A binder at this site on an N-acetyltransferase from Pedobacter has to cover β-strands where nonpolar and aromatic side chains lie among glutamates and lysines. The chemical problem is to bury the greasy surface without stranding the neighboring charges away from water or a partner.

Target sequence: MIEVRFENNIAPVAFNLYDGGSKIGEMIVEITDGNLKVYHTEIDENQEGKGYAKKLMDAMINHCRTESLKVIPLCTYVALQFKRHPDVYNDIWNKDIKPSF

Starting nanobody (VHH): QVQLQESGGGLVEAGGSLRLSCLGSGLFSRLIVTGWFRQAPGKEREFVASIWGIGGGTNYADSVKGRFTISRDNAKNTVYLQMSSLKPEDTAVYYCAGRLGLSQWVWGQGTQVTVSS

Backbone model:
Amino acid sequence: MIEVRFENNIAPVAFNLYDGGSKIGEMIVEITDGNLKVYHTEIDENQEGKGYAKKLMDAMINHCRTESLKVIPLCTYVALQFKRHPDVYNDIWNKDIKPSF
Amino acid sequence: QVQLQESGGGLVEAGGSLRLSCLGSGLFSRLIVTGWFRQAPGKEREFVASIWGIGGGTNYADSVKGRFTISRDNAKNTVYLQMSSLKPEDTAVYYCAGRLGLSQWVWGQGTQVTVSS
């Protein structure tokens, strides 16, 4: 069973993707001052191409909308999704904070 | 594969300063977050400071805020911990640690810091 869990009781805080009891993906975040910074998105190499990164994205977005958080996309995956679908994410995309490189 | 090697530990008088270095080899750029932990004799390992690979954001334990500064030099594959206003309670083995994806951690061997009165 594919499941995303928001795990904020251990460091680093993350949305973790499970297949049964096995962790196969993660989206690592930091929540401060009403913002959620996304630092890293990864799917296990053997599980790529199955839409699993989108499952992590959707869980993170739903969490942010529920908790009234804005998203700072510091990882490539989320940044690309925001750029490709601005009409979907404009309500929660924090564009005022420039990504650091 | 990433390997971490600490250096810069030693004996220093209270009130003094010391800079620890954590040299990474291999795929250093894959470290999502890198930081320092310490373990005093008879105590559990505790968080000291961390720095994100992207953005350079830093986090500090309350006990070291204002006294320690973590920094990262990507060109040298090195993370530094500048320690100032050292106290005897900062005496510990200091470990560099880095987080890779999917719950993988890399740890250095540790470097001893001893702060004398």

Every structure and binding outcome here was a computed prediction, with no affinity measurement behind it. Residues are numbered sequentially along each chain, not by an antibody scheme.

In the starting model, Ile32 in the binder's CDR1 loop rested against target Ile28 and His40, while Trp52 in CDR2 covered target Ile28, Glu30 and Tyr39. From CDR3, Arg99, Leu102 and Ser103 met the region around target Lys23 and Glu26. A script chose the replacements, applying them each time to the best design so far.

## Design 1: G55Y+N59G

The thing to know about G55Y+N59G is that it greatly weakened the predicted interaction. Both CDR2 positions had been peripheral, with Gly55 grazing target Ser100 and Asn59 grazing target Glu30. The variant could not be placed reliably on the target, so contacts offered no explanation, and the starting design was kept.

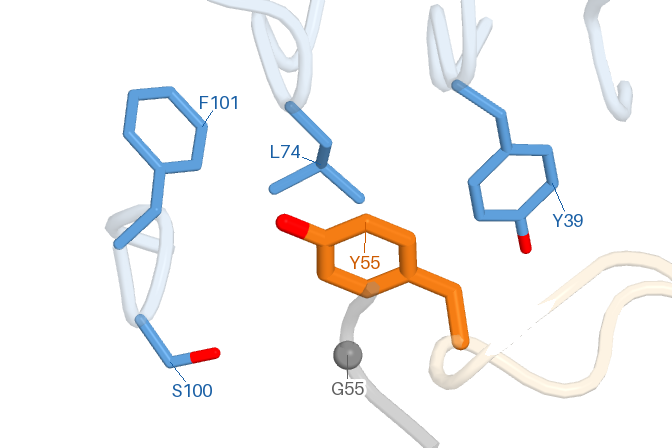
G55Y near target Tyr39, Leu74 and Ser100, with the old residue in gray, the new in orange and target residues in blue. Here and below, any dashes link polar atoms that lie close in one sampled model; the description keeps to bonds found in a majority of the models.

## Design 2: W52Y+G101Y

The W52Y+G101Y variant's predicted affinity sank far below that of the starting design. Binder Trp52 had hydrogen-bonded to target Glu30 and Tyr39, whereas Gly101 in CDR3 had only skimmed target Glu26, His40 and Glu42. No trustworthy model of the complex emerged, and this pair alone could not show which replacement was responsible.

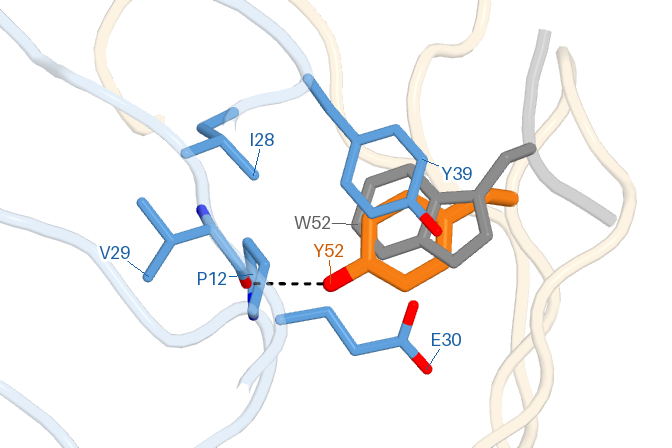
W52Y beside target Ile28, Glu30 and Tyr39.

## Design 3: W52Y

For W52Y alone, the computed verdict was strongly detrimental relative to the start. Tyrosine still lay against target Glu30 and Tyr39 and found a hydrogen bond to the backbone of Val29, but it lost tryptophan's hydrogen bonds and its packing on target Ile28. Elsewhere, binder Leu102 gained contacts while Ser103 lost its bond to target Lys23. The smaller ring probably could not span this patch as the indole had.

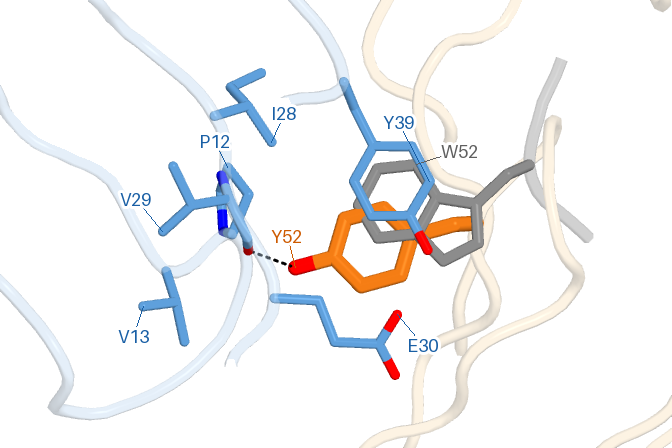
W52Y with target Ile28, Val29, Glu30 and Tyr39.

## Design 4: S103D

Basically, S103D pushed predicted binding upward from the start. In CDR3, serine's hydrogen bond to target Lys23 gave way to a salt bridge and packing against the same lysine. The new carboxylate also sat near target Glu26, but the attraction apparently outweighed that repulsion. S103D was carried forward.

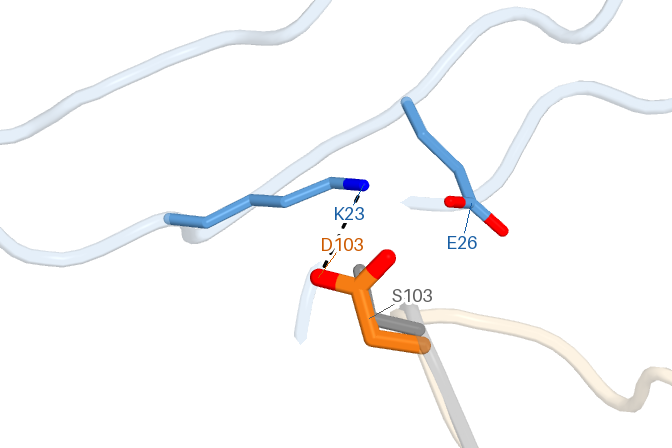
S103D beside target Lys23 and Glu26.

## Design 5: V33F+R99Y

With V33F+R99Y, modelled affinity improved over the S103D design. Val33 in CDR1 had made no lasting contact, whereas phenylalanine reached target Pro12. In CDR3, Arg99 had formed a salt bridge with target Glu26 while sitting near the like charge of Lys23. Tyrosine kept the contact with target Pro12, hydrogen-bonded to Glu26 and lay against both Glu26 and Ile28, although binder Ile32 let go of Ile28.

Aromatic cover around the proline plausibly helped, though the credit could not be divided. Both replacements joined S103D in the best design so far.

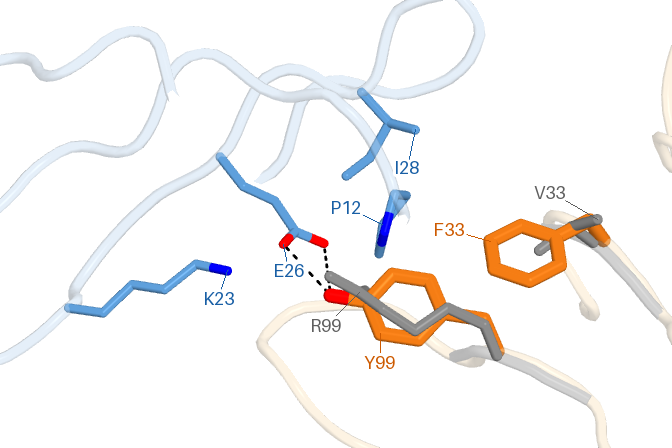
V33F+R99Y with target Pro12, Lys23, Glu26 and Ile28.

## Design 6: W52Y+L102R

Predicted affinity after W52Y+L102R was sharply reduced from the best design so far. Arg102 in CDR3 formed salt bridges with target Glu42 and Asp44 but gave up much of leucine's packing, and binder Tyr52 again missed target Ile28. Since W52Y had been costly alone, arginine's own effect was unclear; its salt bridges did not rescue the pair.

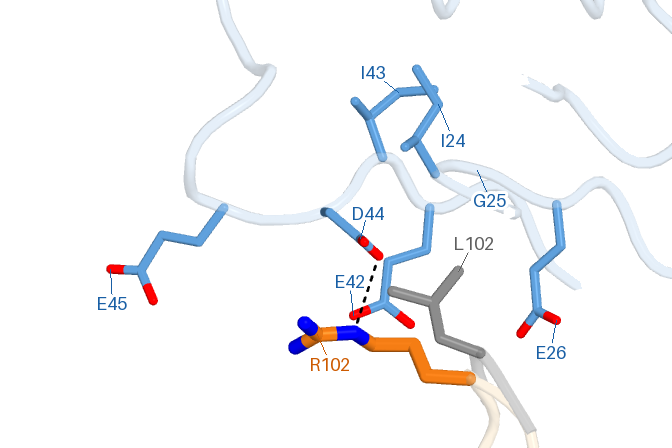
L102R near target Gly25, Glu26, Glu42 and Asp44.

## Design 7: W52H+N59H

W52H+N59H left the modelled interaction much weaker than in the best design so far. There, binder Trp52 and Asn59 both hydrogen-bonded to target Glu30. His52 retained only packing on target Tyr39, and His59 made no steady contact. Abandoning target Ile28 and Glu30 probably cost more than a new contact between binder Phe47 and target Ala11 returned.

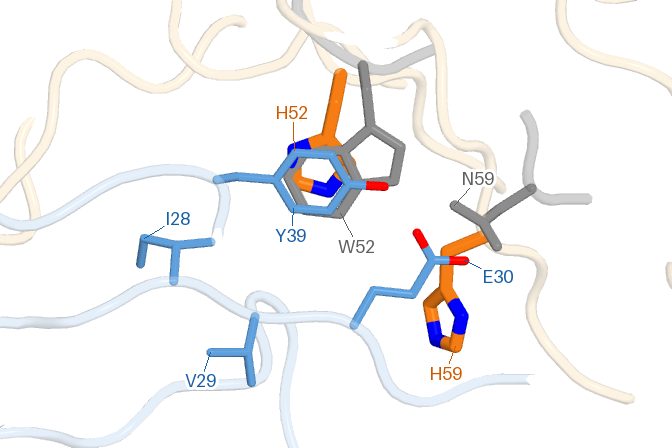
W52H+N59H with target Ile28, Glu30 and Tyr39.

## Design 8: Y99T+D103N

The Y99T+D103N variant's expected affinity fell below that of the best design so far. The short Thr99 only brushed target Ile28, losing tyrosine's hold on Pro12 and Glu26, and neutral Asn103 lost the salt bridge to target Lys23. Other binder residues picked up target Ala11 and Pro12, while binder Ile54 left target Leu74. Either replacement could have accounted for the decline.

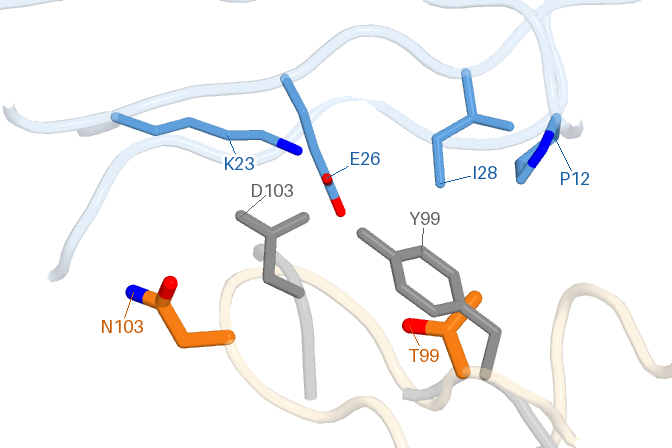
Y99T+D103N near target Pro12, Lys23, Glu26 and Ile28.

## Design 9: I54R

The prediction for I54R came back detrimental against the best design so far. Ile54 in CDR2 had leaned on Leu74 in a target loop. Arginine instead hydrogen-bonded to that residue's backbone and lay against target Phe101. The exchange suggested that nonpolar contact with the leucine was worth more than these new interactions.

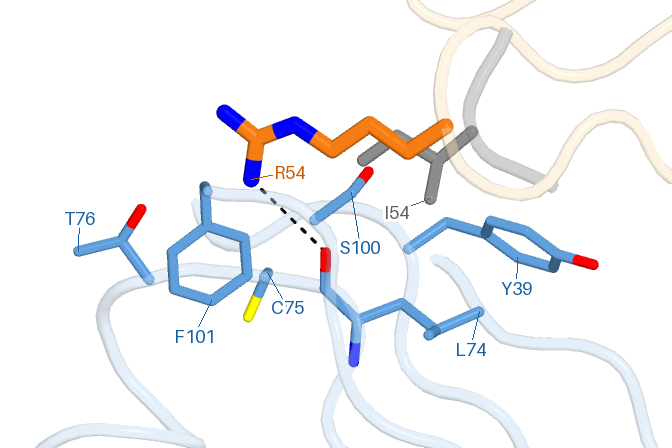
I54R with target Tyr39, Leu74 and Phe101.

## Design 10: I54W+G101K

I54W+G101K drove computed binding far below the best design so far. Binder Lys101 gained packing and a salt bridge with target Glu42, but the bulky Trp54 scarcely reached target Tyr39 and Leu74. Losing isoleucine's fit, glycine's backbone freedom or both may have outweighed the new charge pair.

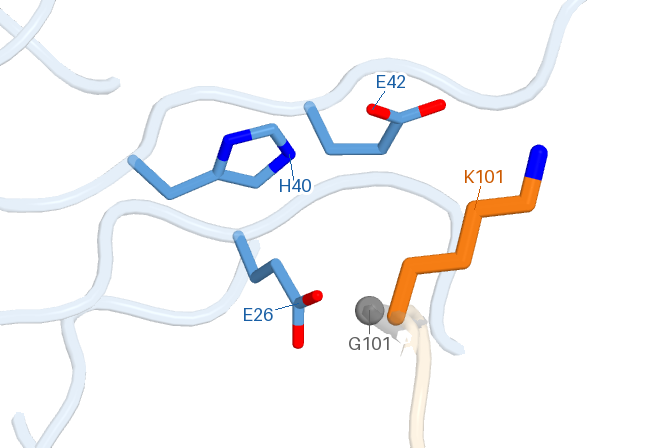
G101K beside target Glu26, His40 and Glu42.

## Design 11: Y99R+L102N

With Y99R+L102N, predicted affinity was greatly diminished versus the best design so far. Binder Arg99 recovered its salt bridge to target Glu26, but lacked tyrosine's packing and again approached target Lys23. Binder Asn102 hydrogen-bonded to target Glu42 and Asp44 while covering less of the site than leucine. Both replacements traded packing for polar contacts, apparently a poor bargain in combination.

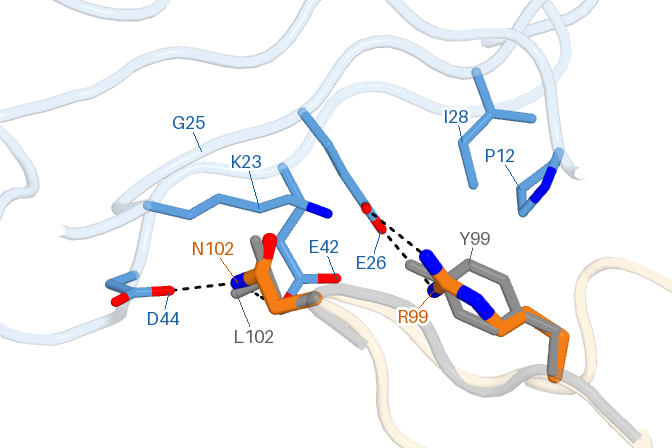
Y99R+L102N with target Lys23, Glu26, Glu42 and Asp44.

## Design 12: F33Q+L100W

Modelled affinity after F33Q+L100W was much lower than for the best design so far. Binder Gln33 kept only a glancing contact with target Pro12, and binder Tyr99 came off target Ile28. Trp100 in CDR3, like the leucine before it, hardly met target Glu42. Lost nonpolar cover was a plausible cause, though the added bulk could also have disturbed the loop.

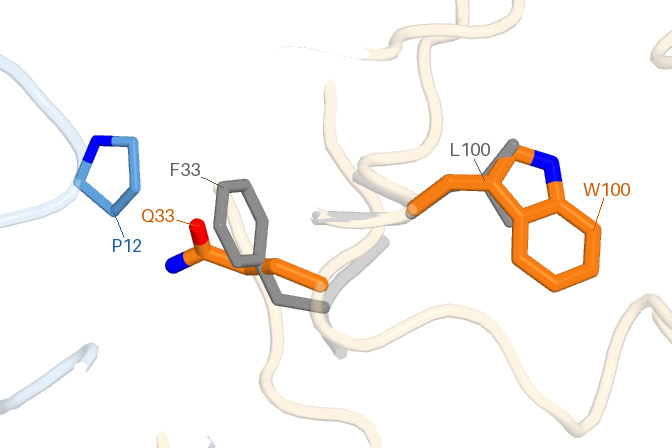
F33Q+L100W with target Pro12.

## Design 13: Y99R+L102Y

The main point about Y99R+L102Y is that it severely weakened the predicted interaction relative to the best design so far. It removed binder Tyr99 and Leu102, which had both pressed against target Glu26. The variant had no dependable bound arrangement, so what the new side chains did remained unknown.

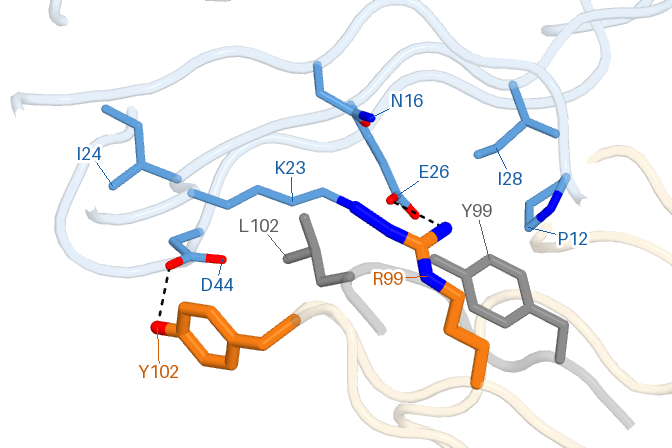
Y99R+L102Y near target Pro12, Lys23, Glu26 and Asp44.

## Design 14: L102M

The L102M variant's computed affinity stayed about level with the best design so far. Methionine preserved leucine's backbone hydrogen bond to target Glu26 and its packing on Gly25, Glu26, Glu42 and Asp44, and also reached target Lys23 and Ile24. Another nonpolar chain of similar size seemed to serve equally well, with no evident gain from the extra reach. Leucine was kept.

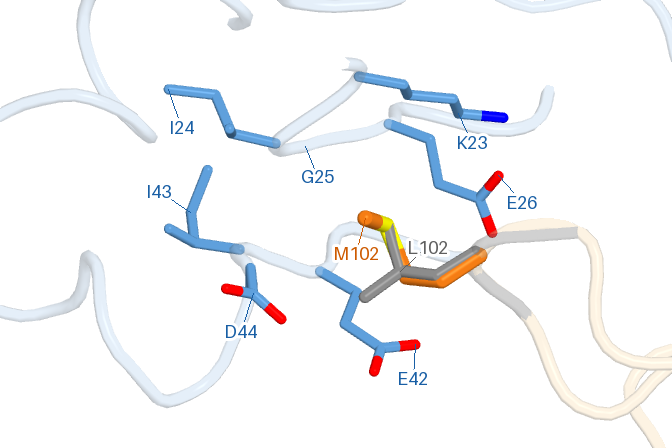
L102M with target Lys23, Ile24, Gly25, Glu26, Glu42 and Asp44.

## Design 15: W52F

For W52F, the modelled verdict was detrimental compared with the best design so far. Phenylalanine stayed against target Ile28 and Tyr39 but lost Glu30, and binder Asn59 lost its hydrogen bond to that glutamate too. Together with the tyrosine and histidine variants, this suggested why tryptophan suited the position: it alone both covered target Ile28 and donated a hydrogen bond to Glu30.

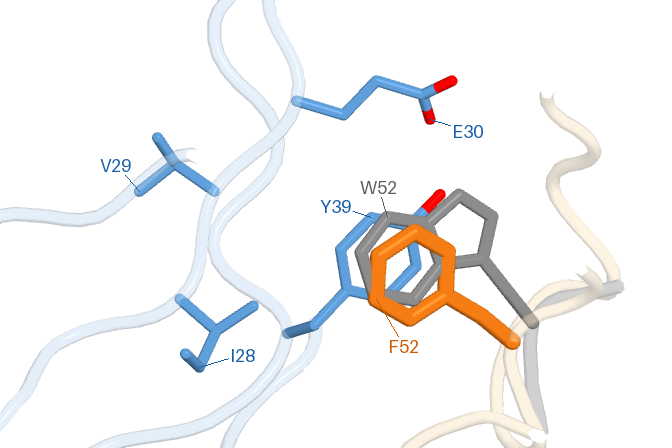
W52F beside target Ile28, Glu30 and Tyr39.

## Design 16: I54L+L102N

I54L+L102N pushed expected binding steeply downward from the best design so far. Binder Leu54 settled on target Tyr39 instead of Leu74, and Asn102 again exchanged broad packing for hydrogen bonds to target Glu42 and Asp44. Both designs containing L102N had now fared poorly, which cast suspicion on it, although neither isolated it.

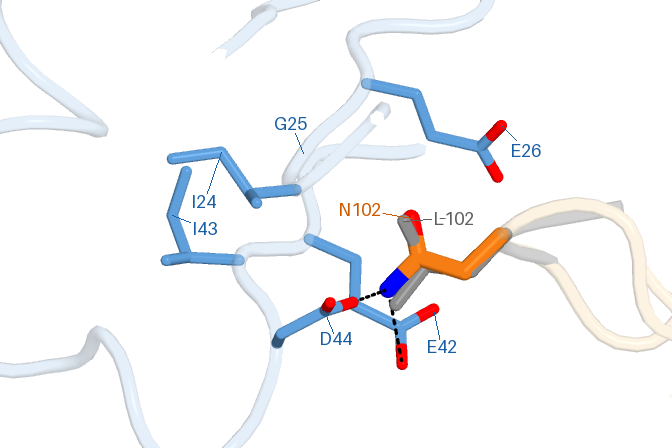
L102N near target Gly25, Glu26, Glu42 and Asp44.

## Design 17: D103H

D103H left predicted affinity diminished versus the best design so far. Histidine still touched target Lys23 but formed no salt bridge. Removing the repulsion with target Glu26 evidently did not compensate, consistent with negative charge being what aspartate offered over serine, asparagine and histidine.

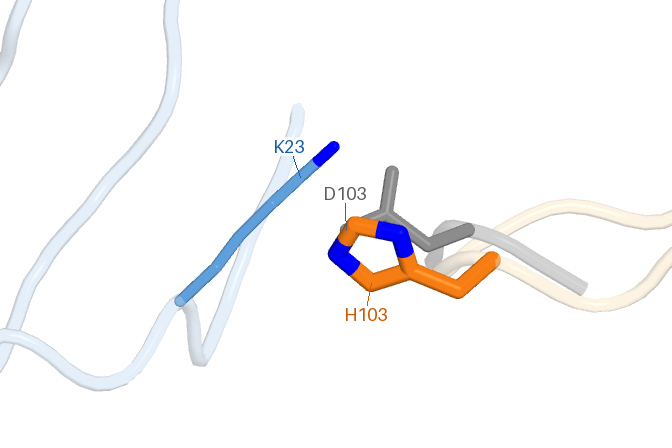
D103H beside target Lys23.

## Design 18: G55D+Q104R

Computed affinity after G55D+Q104R improved over the best design so far. Neither position had been in steady contact with the target. Asp55 in CDR2 now formed a salt bridge with target Lys37 and both hydrogen-bonded to and rested on Tyr39, while Arg104 in CDR3 paired with target Glu42. The gain probably came from adding complementary charges without sacrificing existing packing, though their separate shares were unknown. Both were carried forward.

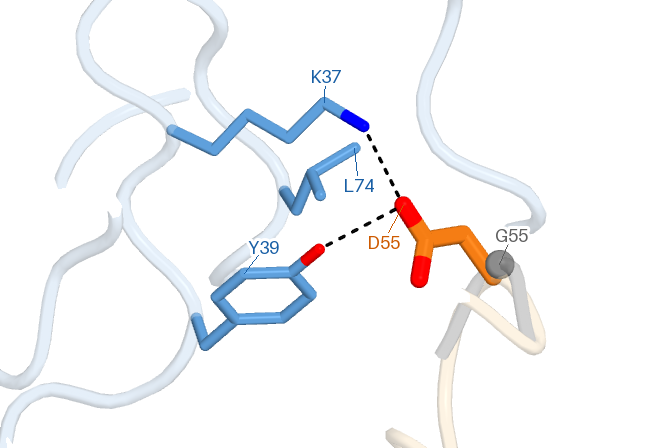
G55D with target Lys37, Tyr39 and Leu74.

## What the predictions favored

The best design overall was design 18, carrying V33F+G55D+R99Y+S103D+Q104R, and it was predicted to bind far better than the start.

Final sequence: QVQLQESGGGLVEAGGSLRLSCLGSGLFSRLIFTGWFRQAPGKEREFVASIWGIDGGTNYADSVKGRFTISRDNAKNTVYLQMSSLKPEDTAVYYCAGYLGLDRWVWGQGTQVTVSS

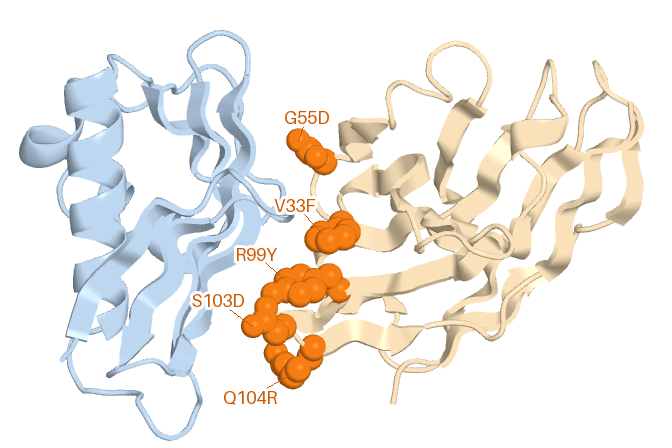
The final complex, with the target in pale blue, the binder in pale orange and side chains that differ from the start as orange spheres.

The predictions favored an aromatic and nonpolar core. In the binder, that meant tryptophan at 52 across target Ile28, Glu30 and Tyr39, supported by Asn59; phenylalanine at 33 with tyrosine at 99 around target Pro12; isoleucine at 54 against target Leu74; and leucine or methionine at 102 along target Gly25 and Glu26. Around that core they favored matching charges: binder Asp103 for target Lys23 and, tested together, binder Asp55 and Arg104 for target Lys37 and Glu42.

The changes to avoid, by these predictions, were shrinking the ring at binder position 52, removing the negative charge at 103, and giving up established packing to obtain a hydrogen bond or salt bridge.